Student: The target is a Knr4/Smi1-like domain-containing protein: MNVEDFKQLLDERKRSHPIWFELPSDRLASQTQILEAQQALGLQLPADYTWFLKECGGGYFALAMLYSLDSSSDFHLVQINRAHPAITGRHLLFSENGCGDFYGFRIENRHCLAPVEFFDHSCGQWQTSRYNGLLSFLAEVALSN

The starting antibody Fv, with heavy (HC) and light (LC) chains each numbered sequentially, is: VH: QVQLVQSGGGLVKPGGSLRLSCAASGFTDDIYLDSWIRQAPGKGLEWVSDIDPFNGWAEYADFVKGRLTISRDNVKNSMYLHMNSLRVEDTAVYYCARINLTDSVWGQGTLVTVSA VL: EIVMTQSPGTLSLSPGETATLSCRASQMSNEKYLAWYQQRRGQAPRLLIYGASNRATDTPDRFRGSGSGTDFILTISRLEPEDFAVYYCQYYSDDTWTFGQGTKLEIK

Tutor: All structures and binding effects here come from computer prediction, not laboratory measurement.

Student: The first round is LC D94S/D95E. D94 hydrogen-bonds to target S30 and T32, while D95 bonds to Q31's backbone and pairs with K54. Is the variant a weaker or stronger partner?

Tutor: Weaker, the prediction says. S94 only grazes the target and E95 finds no steady contact. Keeping the charge at 95 is not enough here, perhaps because reach matters too.

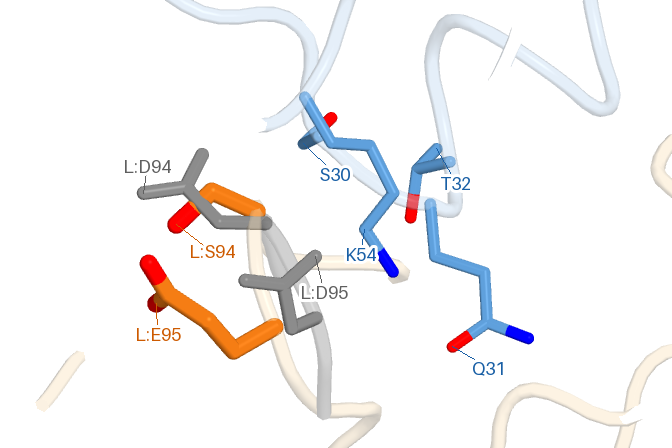
LC D94S/D95E by target S30, Q31, T32 and K54, with old side chains gray, new ones orange and target residues blue. Dashes in these pictures mark polar contacts in a single prediction; the discussion ignores those that don't recur across predictions.

Student: LC Y33 rests on target T32 and E36, hydrogen-bonding to E36, and LC S93's backbone bonds to T32. How would Y33L/S93E change engagement?

Tutor: It sharply weakens predicted engagement, leaving no reliable pose. Leucine cannot donate that hydrogen bond, and glutamate may be unwelcome near the acidic E36.

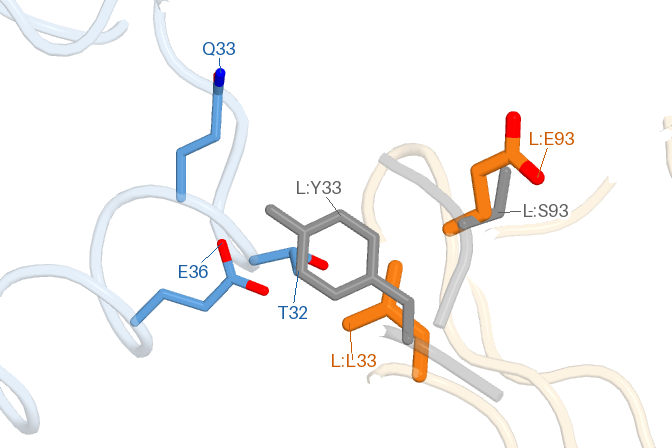
LC Y33L/S93E by target T32, Q33 and E36.

Student: HC D29 grazes target R110, and LC D95 contacts S30, Q31 and K54. Does HC D29G/LC D95T retain less affinity than the baseline?

Tutor: Yes, far less is predicted, and the docking becomes uncertain. Both swaps remove a negative charge near a positive target residue, so either could contribute.

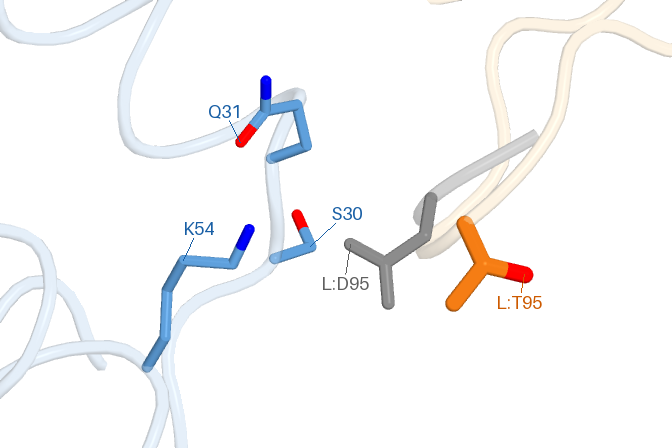
LC D95T by target S30, Q31 and K54.

Student: HC D52 brushes target Q38 and Q44, and HC F54 lies against Q44. D52N/F54N: keep or toss?

Tutor: Toss; predicted binding worsens greatly, with no dependable placement. A small amide probably cannot replace the ring's broad packing surface, though this pair alone cannot separate the swaps.

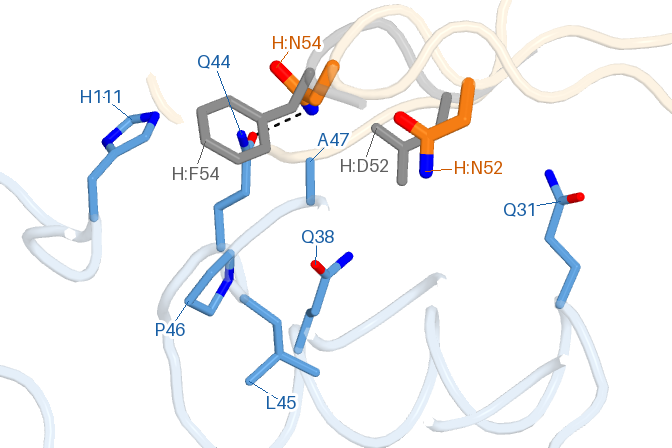
HC D52N/F54N near target Q38, Q44, A47 and H111.

Student: HC N55 touches target A47 and hydrogen-bonds to T50. With HC D52N/N55D, is binding tightened or loosened?

Tutor: Tightened, in the model, so this becomes the baseline. D55 keeps both contacts, and N52 stays marginal, now also grazing Q31. Moving the negative charge may suit the hydroxyl of T50, but the contacts don't explain the gain. It does cast suspicion on F54N in the previous round.

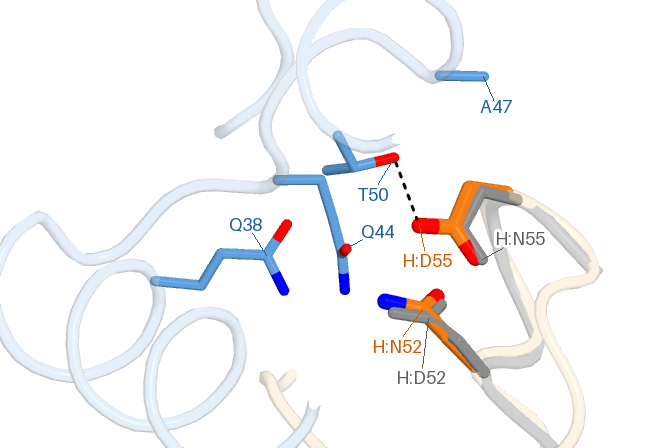
HC D52N/N55D by target Q38, Q44, A47 and T50.

Student: HC Y32 skims target L35, and HC F54 now lies against both Q44 and H111. What happens if we go with Y32S/F54D?

Tutor: Predicted binding gets much weaker, and no convincing complex forms. Two rings are lost: F54's packs on the target, while Y32's might support its own loop.

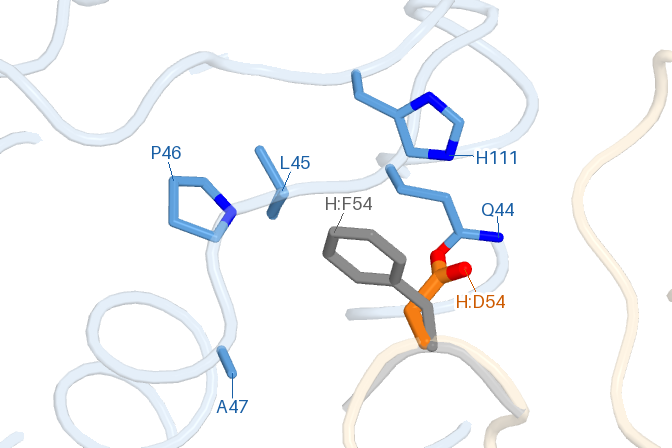
HC F54D, overlaid on the earlier design's pose, near target Q44, A47 and H111.

Student: HC L33 nestles against target Q31 and L35, and HC E59 touches Q31. Is L33Y/E59R a weaker or stronger partner?

Tutor: Much weaker, by prediction, with no trustworthy pose. Tyrosine may crowd the leucine's spot, and arginine puts positive charge near target K54.

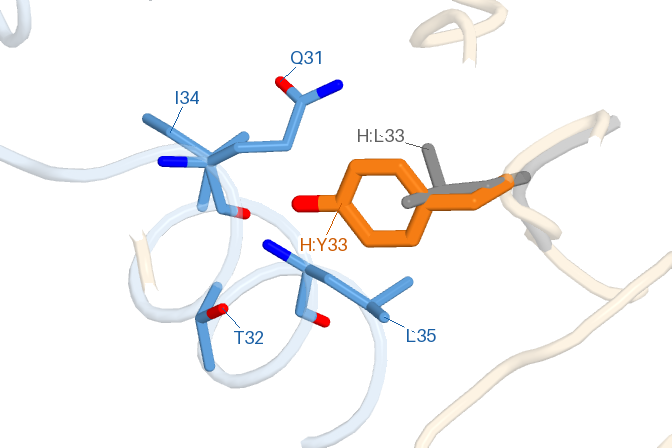
HC L33Y, overlaid on the earlier design's pose, by target Q31, T32, I34 and L35.

Student: HC N100 and T102 both hydrogen-bond to target Q39, and N100 also touches L35. How would N100Y/T102L change engagement?

Tutor: Modelled engagement drops steeply, and the binder's position is unresolved. Two small polar groups give way to bulkier ones, plausibly disrupting the bonds around Q39's amide.

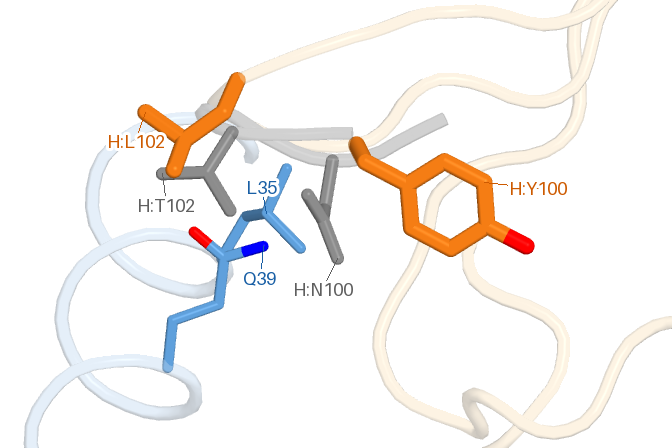
HC N100Y/T102L by target L35 and Q39.

Student: HC F54 covers target Q44 and H111, and LC K32 forms a salt bridge with E36. Does HC F54W/LC K32P retain less affinity?

Tutor: Yes, much less is expected, and no firm pose emerges. Proline removes the charge and constrains the backbone, while tryptophan may be too large. Either could be responsible.

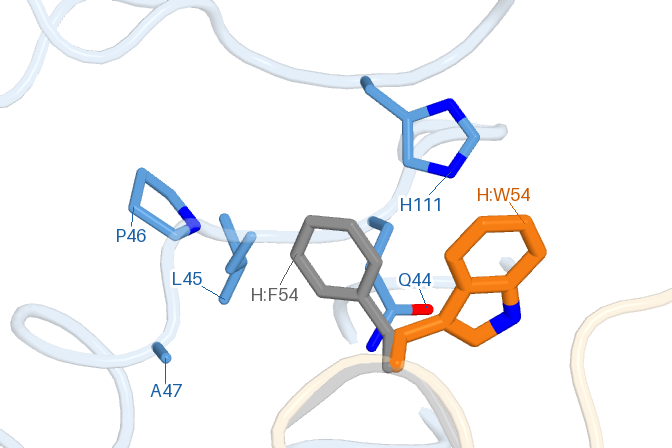
HC F54W near target Q44, A47 and H111.

Student: LC Y92 hardly reaches target T32, and LC W97 has no steady target contact. Y92F/W97I: keep or toss?

Tutor: Keep; predicted binding improves, making this the baseline. F92 packs against T32 and L35, and LC D94 gains a backbone-to-backbone hydrogen bond with Q31. Without its hydroxyl, the ring may settle better against nonpolar L35. I97 still makes no steady contact, but could help the loop shift.

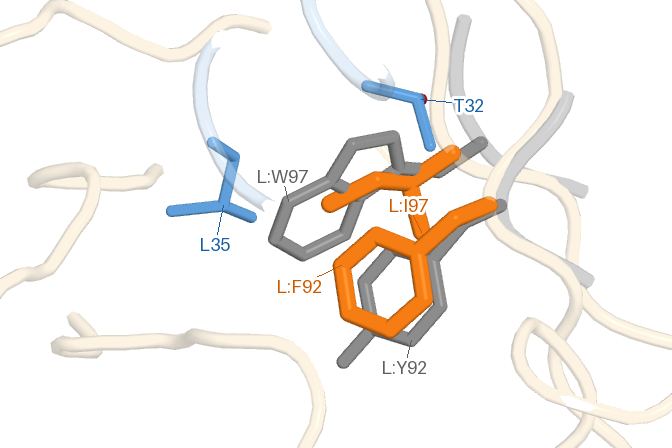
LC Y92F/W97I with target T32 and L35.

Student: HC L33 and N100 both touch target L35, with L33 also on Q31 and N100 bonded to Q39. With L33F/N100Y, is binding tightened or loosened?

Tutor: Greatly loosened, the model suggests, with no credible docking. Rings at these positions have fared poorly before, hinting at limited room against this helix, though neither appears alone.

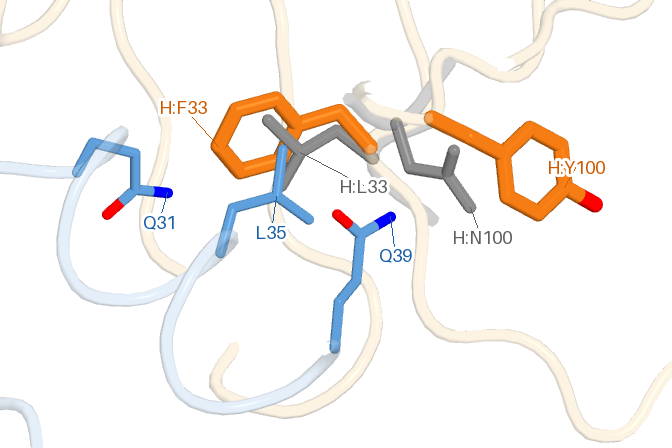
HC L33F/N100Y by target Q31, L35 and Q39.

Student: HC D50 hydrogen-bonds to target Q31, and HC T102 to Q39. What happens with D50Q/T102Y?

Tutor: Nothing really; predicted binding is roughly unchanged, and the baseline stays. Q50 keeps the bond, while Y102 packs on Q39 instead of bonding. HC W57 gains a backbone bond to Q31 as HC E59 loses its contact there. These trades may balance, and position 102 apparently has room for bulk.

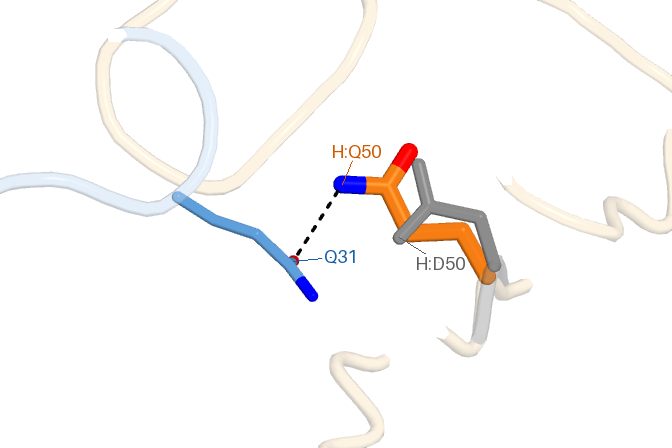
HC D50Q by target Q31.

Student: HC N100 contacts target L35 and Q39, and LC S93 bonds to T32 through its backbone. Is HC N100V/LC S93T a weaker or stronger partner?

Tutor: Weaker, as computed. T93 keeps its bond, and V100 still packs but cannot hydrogen-bond to Q39. LC D95 gains a backbone bond to Q31, yet LC F92 loses T32 and L35, and HC D29 loses its packing on R110. Those losses probably outweigh the gain.

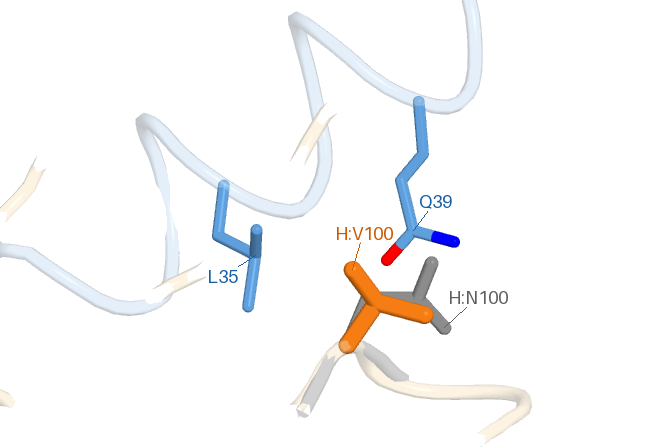
HC N100V by target L35 and Q39.

Student: LC Y33 contacts target T32 and E36, and LC D95 bonds to Q31's backbone. How would Y33D/D95F change engagement?

Tutor: Predicted engagement falls heavily, without a reliable pose. Aspartate likely repels E36, and phenylalanine's side chain cannot make D95's hydrogen bond.

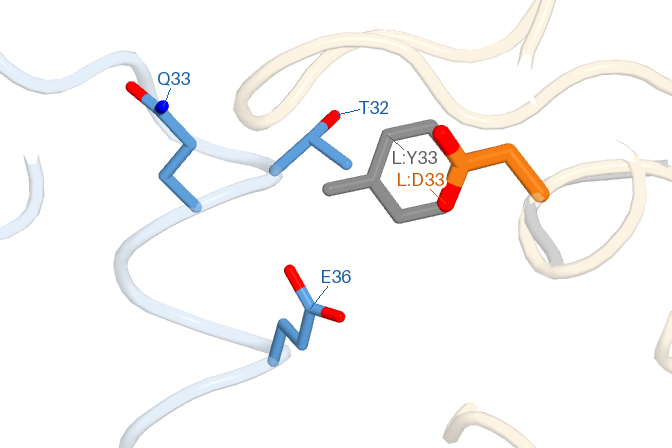
LC Y33D, overlaid on the earlier design's pose, by target T32, Q33 and E36.

Student: HC N52 grazes target Q38 and Q44, and LC Y33 sits on T32 and E36. Does HC N52H/LC Y33K retain less affinity?

Tutor: Yes, far less in the prediction. H52 only brushes Q31, I34 and Q38, and K33 touches T32 without engaging E36. LC K32's salt bridge also goes, as do HC L101's packing on L35 and LC F92's on T32. A complementary charge seems a poor substitute for tyrosine's shape and hydroxyl, though H52 may contribute.

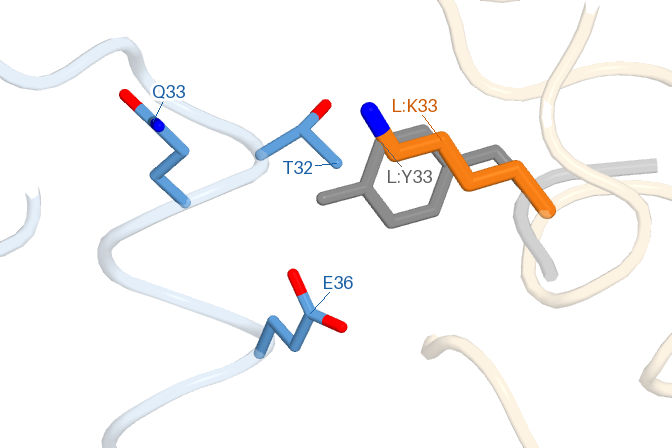
LC Y33K by target T32, Q33 and E36.

Student: Which design comes out best, and what does this target want?

Tutor: The one carrying HC D52N/N55D and LC Y92F/W97I, with a confidently modelled interface and far better predicted binding than the start: VH: QVQLVQSGGGLVKPGGSLRLSCAASGFTDDIYLDSWIRQAPGKGLEWVSDINPFDGWAEYADFVKGRLTISRDNVKNSMYLHMNSLRVEDTAVYYCARINLTDSVWGQGTLVTVSA VL: EIVMTQSPGTLSLSPGETATLSCRASQMSNEKYLAWYQQRRGQAPRLLIYGASNRATDTPDRFRGSGSGTDFILTISRLEPEDFAVYYCQYFSDDTITFGQGTKLEIK

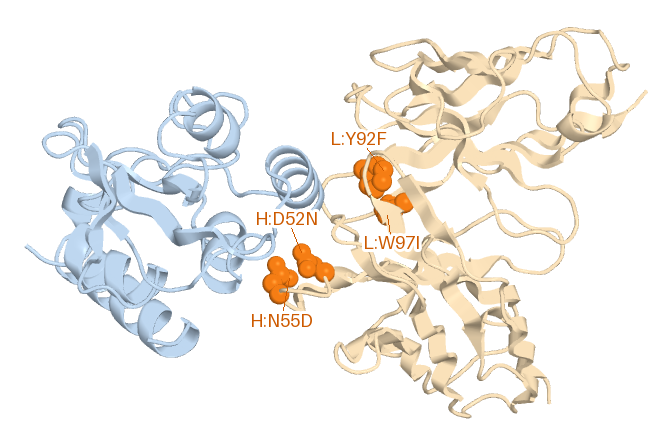
The final complex, target pale blue and binder pale orange, with changed side chains as orange spheres.

Tutor: The predictions favor a close fit along the target helix from Q31 to Q39. That means nonpolar HC I31, L33 and L101 and LC F92 for packing, a small hydrogen-bonding HC N100 at Q39, and LC K32 and Y33 at E36. They favor LC D94 and D95 around target S30 to T32, rings at HC F54 and W57, and the HC N52/D55 pairing. Acidic HC D29 and E59 meet target R110 and K54, while HC 50 and 102 look more flexible.

They disfavor variants with rings at HC 33 or 100, small polar residues at HC 54, or replacements for LC Y33 or D95. Since every swap comes paired, these preferences for single positions remain inferences.